The chemical problem at this site is that greasy, polar and charged groups lie side by side. A binder has to cover exposed aromatic and aliphatic side chains without stranding nearby amides, backbone groups and acids away from water. The target is a protein from Spirochaetota annotated as a phosphonate transporter, and the sequence may be just one domain of it.

Target sequence: MNFSDLDLFEKLIIASDDDLDAVNFGIIGINNQNNVVIYNKAEEEYSSYHRNSVVGKNLFLDIAPCMNNYMVALKFEERDSFDETIPYVLSFKVKPAPVQLRLIKKDGNGFVLIKKG

Starting minibinder, 84 residues: SLEKYAKEFEKFDIAAFLQNQLKKAKSKGQLEKYLASLDEIRYNVKLQVDMLDLSEEEKEKYFKKIDEAVEKIKKEAEELIAQQ

The predicted pose of the binder on its target:
């Protein structure tokens, strides 16, 4: 499965943990309450957080305040369905890094997908 | 293009966004957590503004707007915490 696949949402919801850990882009899955339910290996490496410390917590309030704004958090707050890719600058615990974010929400499932470069 | 994102930021009412999130904090613990997140939110929004194709004067205008909104919401959060 590739970052730019048109049917990426459908692939994500049926993917195994091994499938999610095999891709080269970050995958954060959130429920309708914006609590983290998926945090793949690529994202662990990007953020230096382990999934065991992230799953069950609120993405925007607890884990990634850097995404708690109009470009990311507001979309998940105000809209029930979207699939949009945006340029972004991530400010994790390391130096700010330019990325592409693909933001998906459908049927109460949310994804924030992170591709470097 | 980056011009699209600059226009979106110009329409964005950051004070209203932060105020709405503050209203969702129902306990002292939630208020304290939200208050602690505000500096990181400020820093990141400024990073997004900084990548826009704007003059330094225009960027400073938006930075001031961001700072004013965040400081207002910090003060309100602190007052709510003190009432707990």
């Amino acid at each position: 499965m590739n970052f730019s696949d048109l049917d990426l949402f459908e692939k994500l919801i049926i993917a195994s943990d091994d499938d999610l850990d095999a891709v080269n882009f970050g995958i954060i899955g959130i429920n309708n309450q914006n609590n983290v339910v998926i945090y793949n290996k690529a994202e662990e490496e990007y953020s230096s957080y382990h999934r065991n410390s992230v799953v069950g917590k609120n993405l925007f309030l607890d884990i990634a305040p850097c995404m708690n704004n109009y470009m990311v958090a507001l979309k998940f707050e105000e809209r029930d369905s979207f699939d949009e890719t945006i340029p972004y600058v991530l400010s994790f615990k390391v130096k700010p890094a330019p990325v592409q974010l693909r933001l998906i929400k459908k049927d109460g499932n949310g994804f924030v997908l992170i591709k470097k470069g | 293009s980056l011009e699209k994102y600059a226009k979106e930021f110009e329409k964005f009412d950051i004070a209203a966004f932060l105020q709405n999130q503050l209203k969702k904090a129902k306990s002292k613990g939630q208020l304290e957590k939200y208050l602690a997140s505000l500096d990181e939110i400020r820093y990141n929004v400024k990073l997004q503004v900084d990548m826009l194709d704007l003059s330094e004067e225009e960027k400073e205008k938006y930075f001031k707007k961001i700072d004013e909104a965040v400081e207002k919401i910090k003060k309100e959060a602190e007052e709510l915490i003190a009432q707990q």

The binder's first three helices, and a loop following helix 1, face a surface running from the target's Leu61 to Pro96. All structures and outcomes here are computed: a prediction of the complex judges each change, with no bench measurement behind it. Every round mutates the running best, initially the starting design, and is compared with it.

## Round 1: Asn20→Val

Asn20→Val is predicted to be damaging. The binder's Asn20, in helix 2, only grazes the target's Glu77, and the variant cannot be placed reliably. Valine may suffer as a greasy group beside an acid, or as a β-branched residue in a helix, but so faint a contact explains little. The starting design stays.

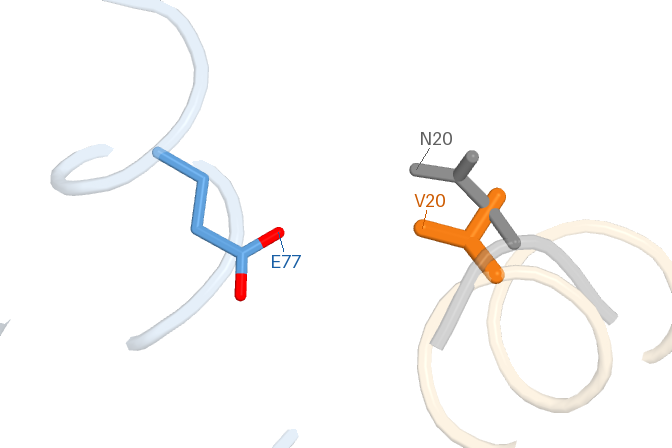
Asn20→Val beside the target's Glu77, with the old side chain in gray, the new one in orange and target residues in blue. These views use one predicted model apiece and draw its polar contacts as dashes; the text goes by what most predictions agree on, which may be fewer bonds.

## Round 2: Phe17→Thr

With Phe17→Thr, the binder is predicted to bind much more weakly. Its Phe17, in helix 2, lies against the target's Asn68, Asn69 and Leu74. Small, polar threonine probably cannot cover that surface, though the modelled complex is too uncertain to show new contacts. The mutation is dropped.

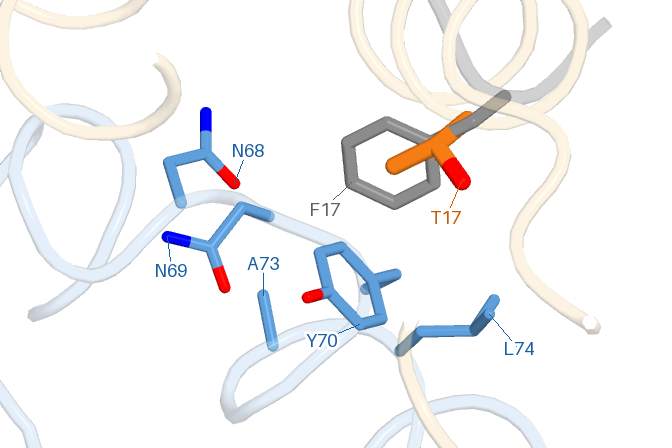
Phe17→Thr with the target's Asn68, Asn69, Tyr70, Ala73 and Leu74.

## Round 3: Glu8→Ala and Lys33→Gly

Together, Glu8→Ala and Lys33→Gly are predicted to be damaging. The binder's Glu8, in helix 1, hardly reaches the target's Tyr70, while its Lys33, in helix 3, rests against the target's Asp62 and forms a salt bridge with it. Glycine removes that charge and tends to loosen helices, making it the likelier culprit. The variant has no dependable binding arrangement and the effects cannot be separated, so both are dropped.

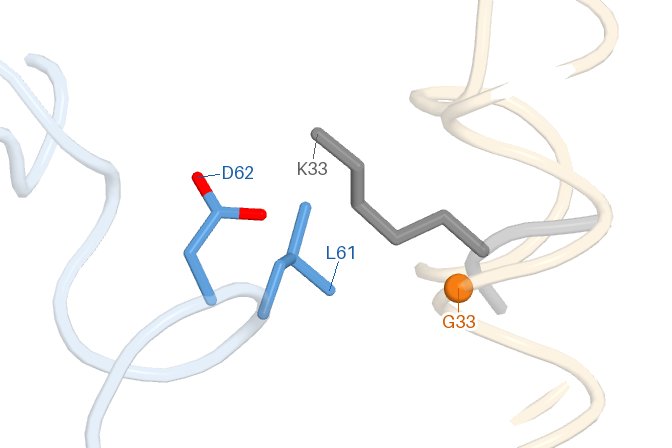
Lys33→Gly near the target's Leu61 and Asp62.

## Round 4: Asn44→Lys

Asn44→Lys is predicted to be severely damaging. From helix 3, the binder's Asn44 hydrogen-bonds to the backbone of the target's Cys66 and Val89, and to its Asn69, Tyr88 and Ser91. A compact amide both donates and accepts hydrogen bonds, whereas lysine is longer, charged and only donates. It presumably cannot serve this network, and no convincing complex emerges. Asparagine stays.

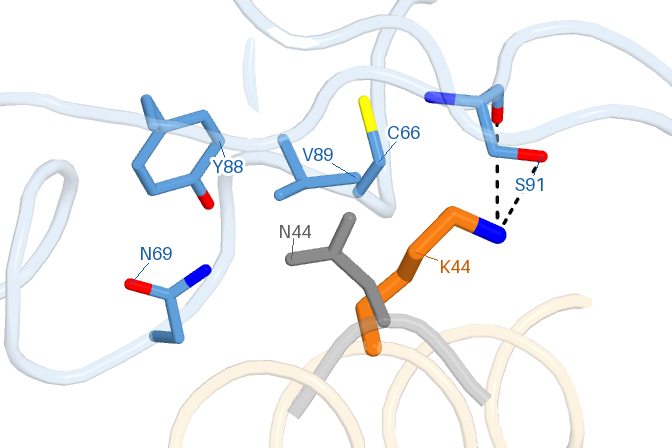
Asn44→Lys among the target's Cys66, Asn69, Tyr88, Val89 and Ser91.

## Round 5: Lys24→Met and Ile41→Lys

Combining Lys24→Met with Ile41→Lys gives a design predicted to bind far more weakly. The binder's Lys24, in helix 2, forms a salt bridge with the target's Glu77, and its Ile41, in helix 3, sits against the target's Pro65 and Asn68. One mutation removes a paired charge and the other puts a charge into a nonpolar contact. Either could explain why the variant's placement is uncertain, and neither is kept.

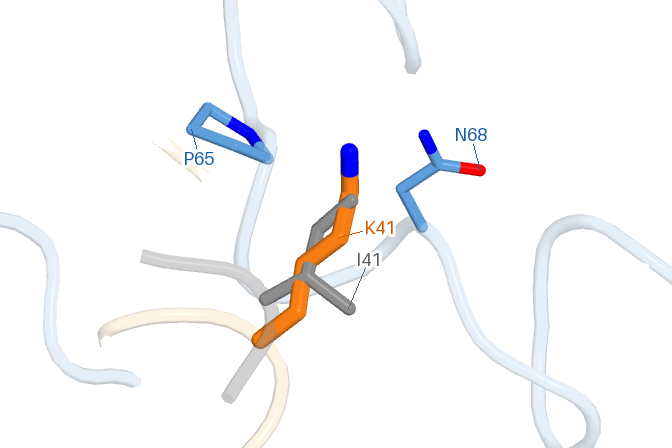
Ile41→Lys next to the target's Pro65 and Asn68.

## Round 6: Lys24→Glu

The charge reversal Lys24→Glu is predicted to be damaging. It puts an acid where the binder's lysine paired with the target's Glu77. Repulsion is a reasonable inference, although there is no trustworthy complex to inspect. The starting design remains the running best.

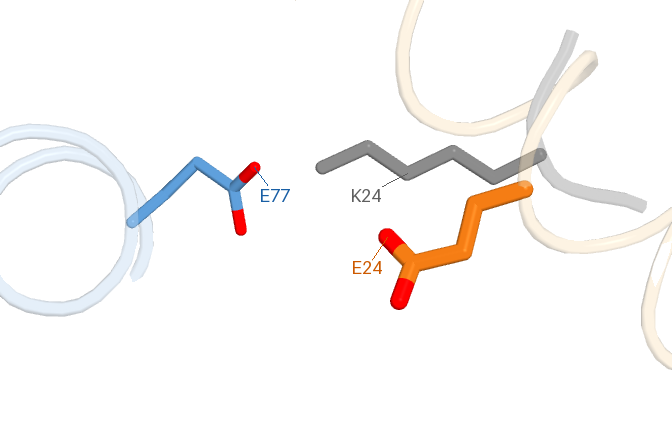
Lys24→Glu opposite the target's Glu77.

## Round 7: Phe9→Leu and Asn20→Arg

Phe9→Leu and Asn20→Arg are jointly predicted to be advantageous. In helix 1, the binder's Leu9 keeps phenylalanine's contact with the target's Tyr70. Its Arg20 forms a salt bridge with the target's Glu77, which asparagine only brushed, while Lys24 loses its bridge to that acid.

Elsewhere, the binder's Glu8 pairs with the target's Lys75, and its Val45 and Met51 reach the target's Asn69 and Met71, respectively. The binder's Asn44 loses its hydrogen bonds to the target's Asn69 and Cys66 backbone. Arginine may be a better-placed partner for the acid, but neither mutation can be credited alone. Both enter the running best.

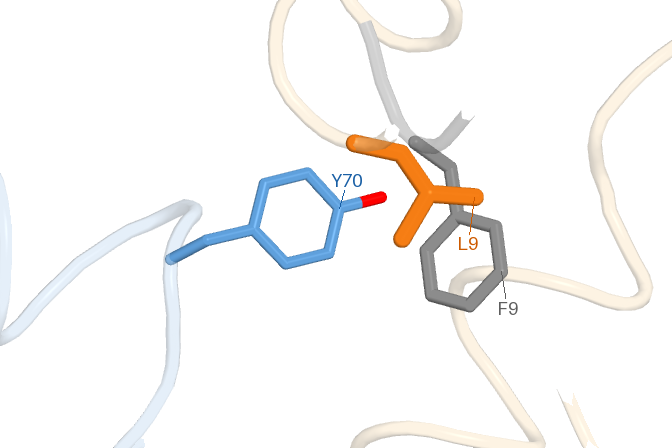
Phe9→Leu against the target's Tyr70.

## Round 8: Ile41→Met

The Ile41→Met variant is predicted to bind more tightly. Isoleucine touches the target's Pro65 and Asn68, while methionine keeps only Asn68, and the binder's Val45 now reaches the target's Tyr70. The binder also loses the Glu8 bridge to the target's Lys75, the Met51 contact with its Met71, and the close packing of Lys33 against its Asp62. These changes do not readily explain a gain, though a flexible, unbranched side chain may let helix 3 settle better. Met41 is carried forward.

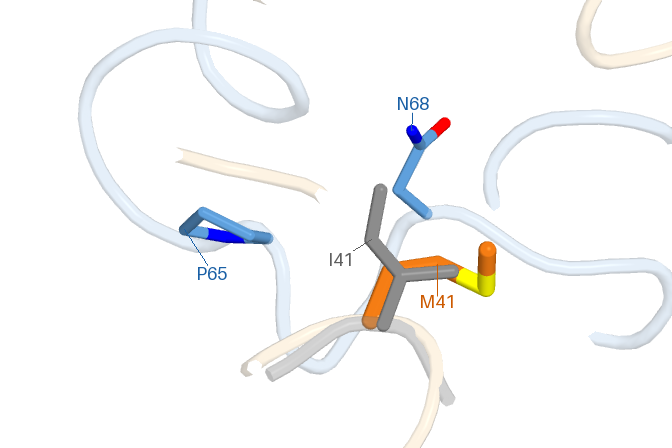
Ile41→Met with the target's Pro65 and Asn68.

## Round 9: Phe12→Trp

Phe12→Trp is predicted to be strongly advantageous. This binder residue lies in the loop after helix 1, and both rings contact the target's Asn69, Tyr70 and Leu74. Since the partners are unchanged, the larger indole probably covers the same patch more completely, shielding more nonpolar surface from water. Trp12 joins the running best.

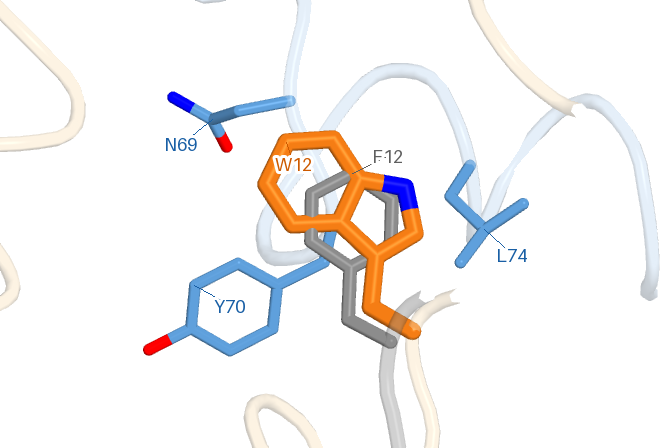
Phe12→Trp against the target's Asn69, Tyr70 and Leu74.

## Round 10: Leu47→Glu

Leu47→Glu yields a binder predicted to bind more weakly. In helix 3, the binder's Leu47 only skims the target's Val89 and Ser91. Glutamate skims Val89 and Pro96 instead, and the binder's Tyr43 loses contact with the target's Ser91. An acid with no charged partner may be a poor match for this mostly nonpolar edge. Leucine stays.

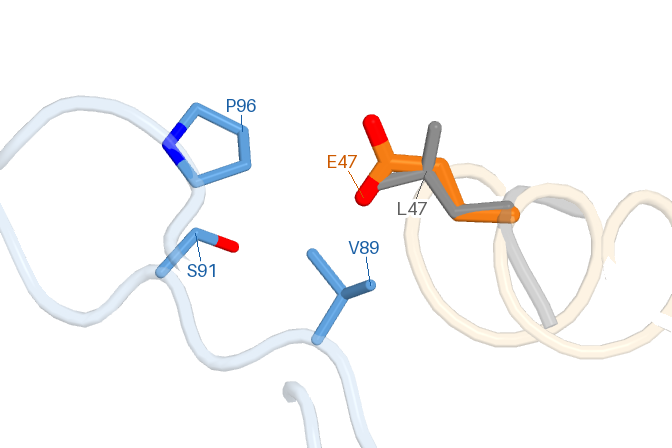
Leu47→Glu near the target's Val89, Ser91 and Pro96.

## Round 11: Leu9→Asp and Leu47→Arg

The pair Leu9→Asp and Leu47→Arg is predicted to be very damaging. Charges replace the binder leucines that lie against the target's Tyr70 and near its Val89 and Ser91, respectively, and the complex can no longer be modelled with confidence. Aspartate plausibly spoils the nonpolar contact with the tyrosine, but arginine may contribute too. Both are discarded.

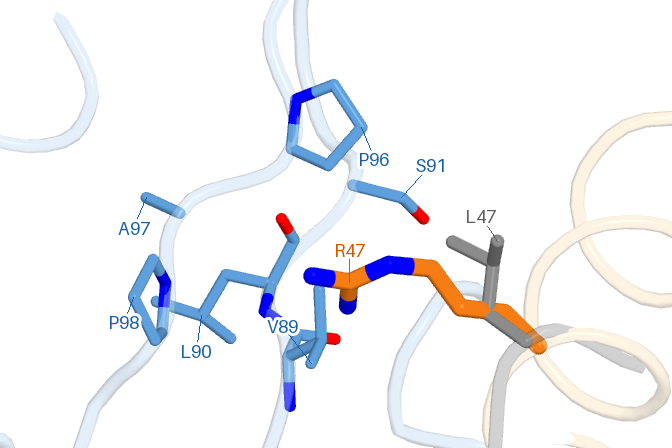
Leu47→Arg, laid onto the running best's pose, near the target's Val89, Leu90, Ser91 and Pro96.

## Round 12: Glu8→Ala

On its own, Glu8→Ala is predicted to be tolerated, with little change. The binder's Glu8 now lies against the target's Tyr70, and alanine keeps that contact, although the binder's Lys4 loses a salt bridge with the target's Glu84. Neither the acid at position 8 nor that bridge seems essential. This points toward Lys33→Gly as the problem in round 3, though the background has changed since. The running best keeps Glu8.

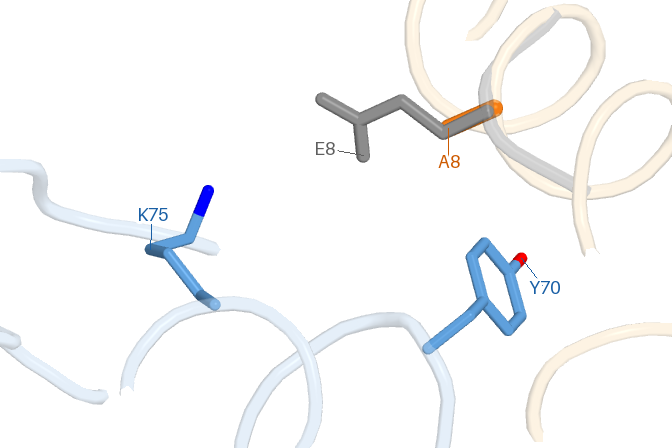
Glu8→Ala with the target's Tyr70 and Lys75.

## Round 13: Glu40→Pro

Glu40→Pro leaves predicted binding about the same. Both residues touch the target's Pro65 from the binder's helix 3, suggesting that this contact needs no charge. Proline usually strains a helix, and the contacts do not explain why it escapes a penalty here. It is not adopted.

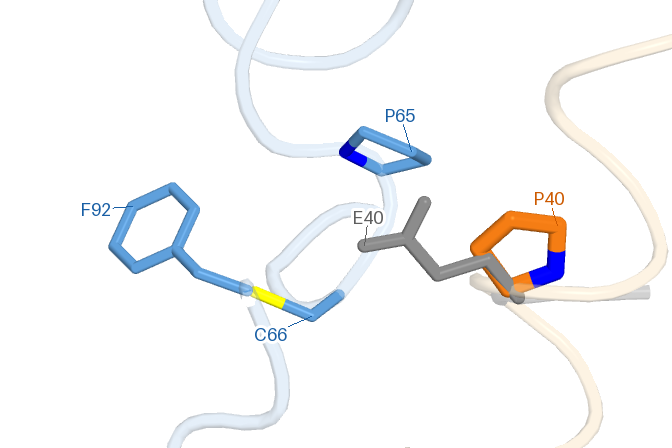
Glu40→Pro near the target's Pro65, Cys66 and Phe92.

## Round 14: Glu8→Gln

Glu8→Gln is predicted to be tolerated, without a gain. Like glutamate, the binder's glutamine rests against the target's Tyr70, while the bridge from the binder's Lys4 to the target's Glu84 again disappears. With acid, amide and methyl group all faring alike, position 8 looks permissive. The running best is unchanged.

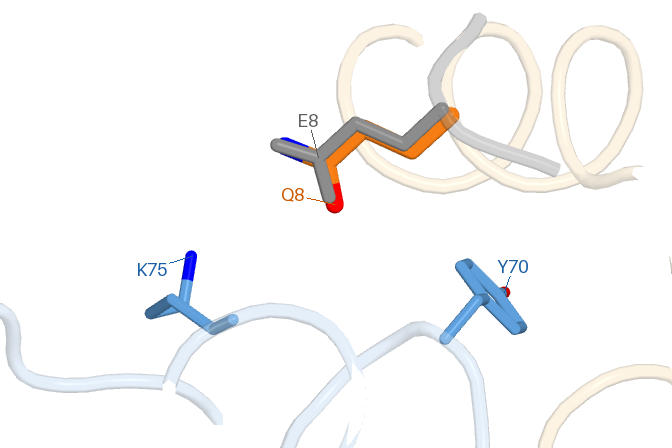
Glu8→Gln beside the target's Tyr70 and Lys75.

## Round 15: Met41→Tyr

A much weaker interaction is predicted for Met41→Tyr. The binder's methionine fits against the target's Asn68, whereas the tyrosine variant finds no reliable placement. Given that isoleucine is accommodated and methionine does better, a broad, rigid ring is probably too bulky for this space. Met41 stays.

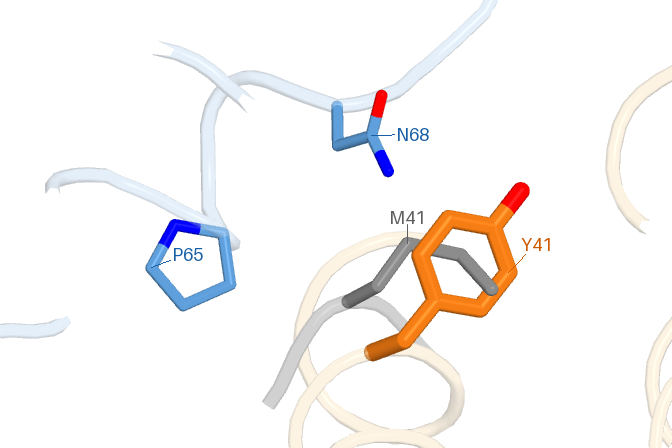
Met41→Tyr by the target's Pro65 and Asn68.

## Round 16: Gln21→Ile

Gln21→Ile is predicted to be highly damaging. In helix 2, the binder's Gln21 touches the target's Leu61 and hydrogen-bonds to its Asn68. Isoleucine keeps the leucine contact but cannot make the bond. The binder's Phe17 also loses contact with the target's Ala73, while its Leu47 gains a firmer one with the target's Val89. Leaving the target's Asn68 without this polar partner is the likeliest cost, and glutamine is retained.

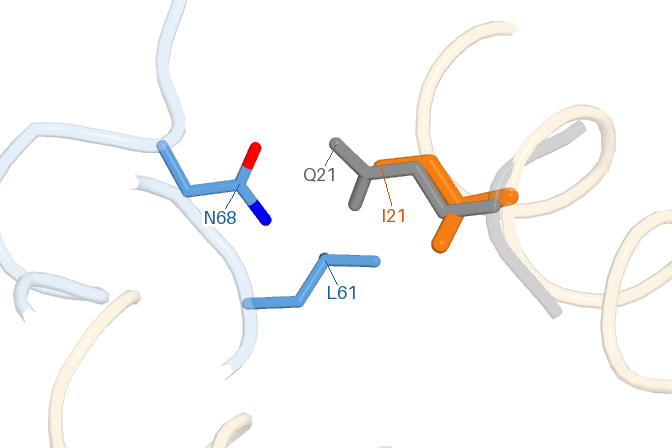
Gln21→Ile with the target's Leu61 and Asn68.

## Round 17: Val45→Leu

For Val45→Leu, the prediction is that the mutation is tolerated and changes little. Either side chain contacts the target's Asn69 and Tyr70 from helix 3. The binder's Met41 gains a contact with the target's Pro65, and its Phe17 loses the one with Ala73. There seems to be room for a slightly larger aliphatic group but no reward for it, so Val45 stays.

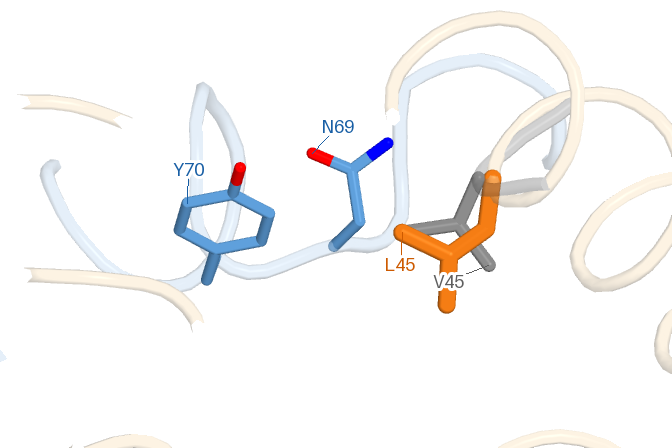
Val45→Leu against the target's Asn69 and Tyr70.

## Round 18: Phe17→Leu and Leu47→His

With Phe17→Leu and Leu47→His, the design is predicted to bind far more weakly. The binder's Phe17 spans the target's Asn68, Asn69, Ala73 and Leu74, while its Leu47 makes only glancing contact with the target's Val89 and Ser91. The variant's binding mode is unresolved. Losing the ring is a plausible cause, consistent with round 2, but position 47 was also sensitive in round 10, so histidine may share the blame. Neither is kept.

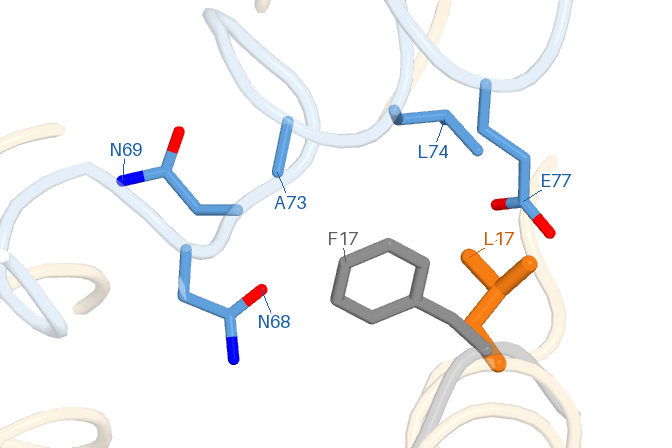
Phe17→Leu, laid onto the running best's pose, with the target's Asn68, Asn69, Ala73, Leu74 and Glu77.

## What the predictions favor

The best design overall is the one from round 9, carrying Phe9→Leu, Phe12→Trp, Asn20→Arg and Ile41→Met. It is predicted to bind much more tightly than the starting design, and its interface is modelled with confidence.

Final sequence: SLEKYAKELEKWDIAAFLQRQLKKAKSKGQLEKYLASLDEMRYNVKLQVDMLDLSEEEKEKYFKKIDEAVEKIKKEAEELIAQQ

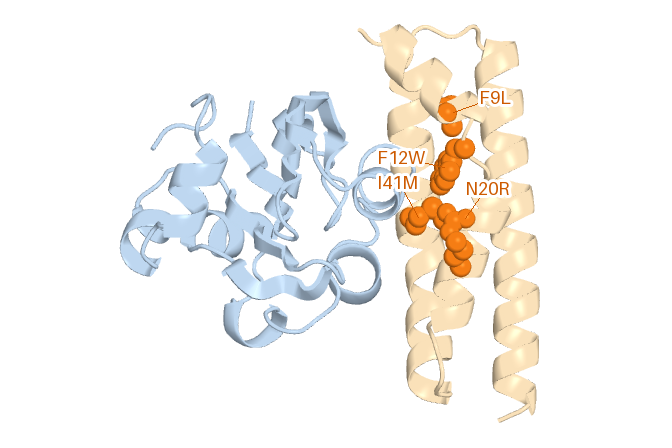
The whole final complex, with the target in pale blue, the binder in pale orange and the side chains that differ from the start as orange spheres.

The predictions favor broad nonpolar cover over the target's Asn68 to Leu74 stretch. On the binder, that means tryptophan at 12 and phenylalanine at 17, supported by leucine at 9 and valine or leucine at 45. Beside the target's Asn68, binder position 41 does best with flexible methionine.

They also favor amides at the polar anchors: binder Gln21 for the target's Asn68, and binder Asn44 for its Tyr88, Ser91 and Val89 backbone. The binder's Gln48 bonds to that backbone too, and its Tyr5 covers the target's Met71, Ile86 and Pro87, though neither was varied. Positive charges appear to suit the target's acids, with binder Arg20 facing Glu77 and binder Lys33 facing Asp62. Binder positions 8 and 40 accept the substitutions tried.

The changes to avoid on the binder are shrinking the aromatic at 17, replacing the amides at 21 or 44 with a greasy or charged group, and putting a bulky ring at 41. The predictions likewise disfavor valine at 20 and an acid at 24, both near the target's Glu77, and an acid at 47, near its Val89.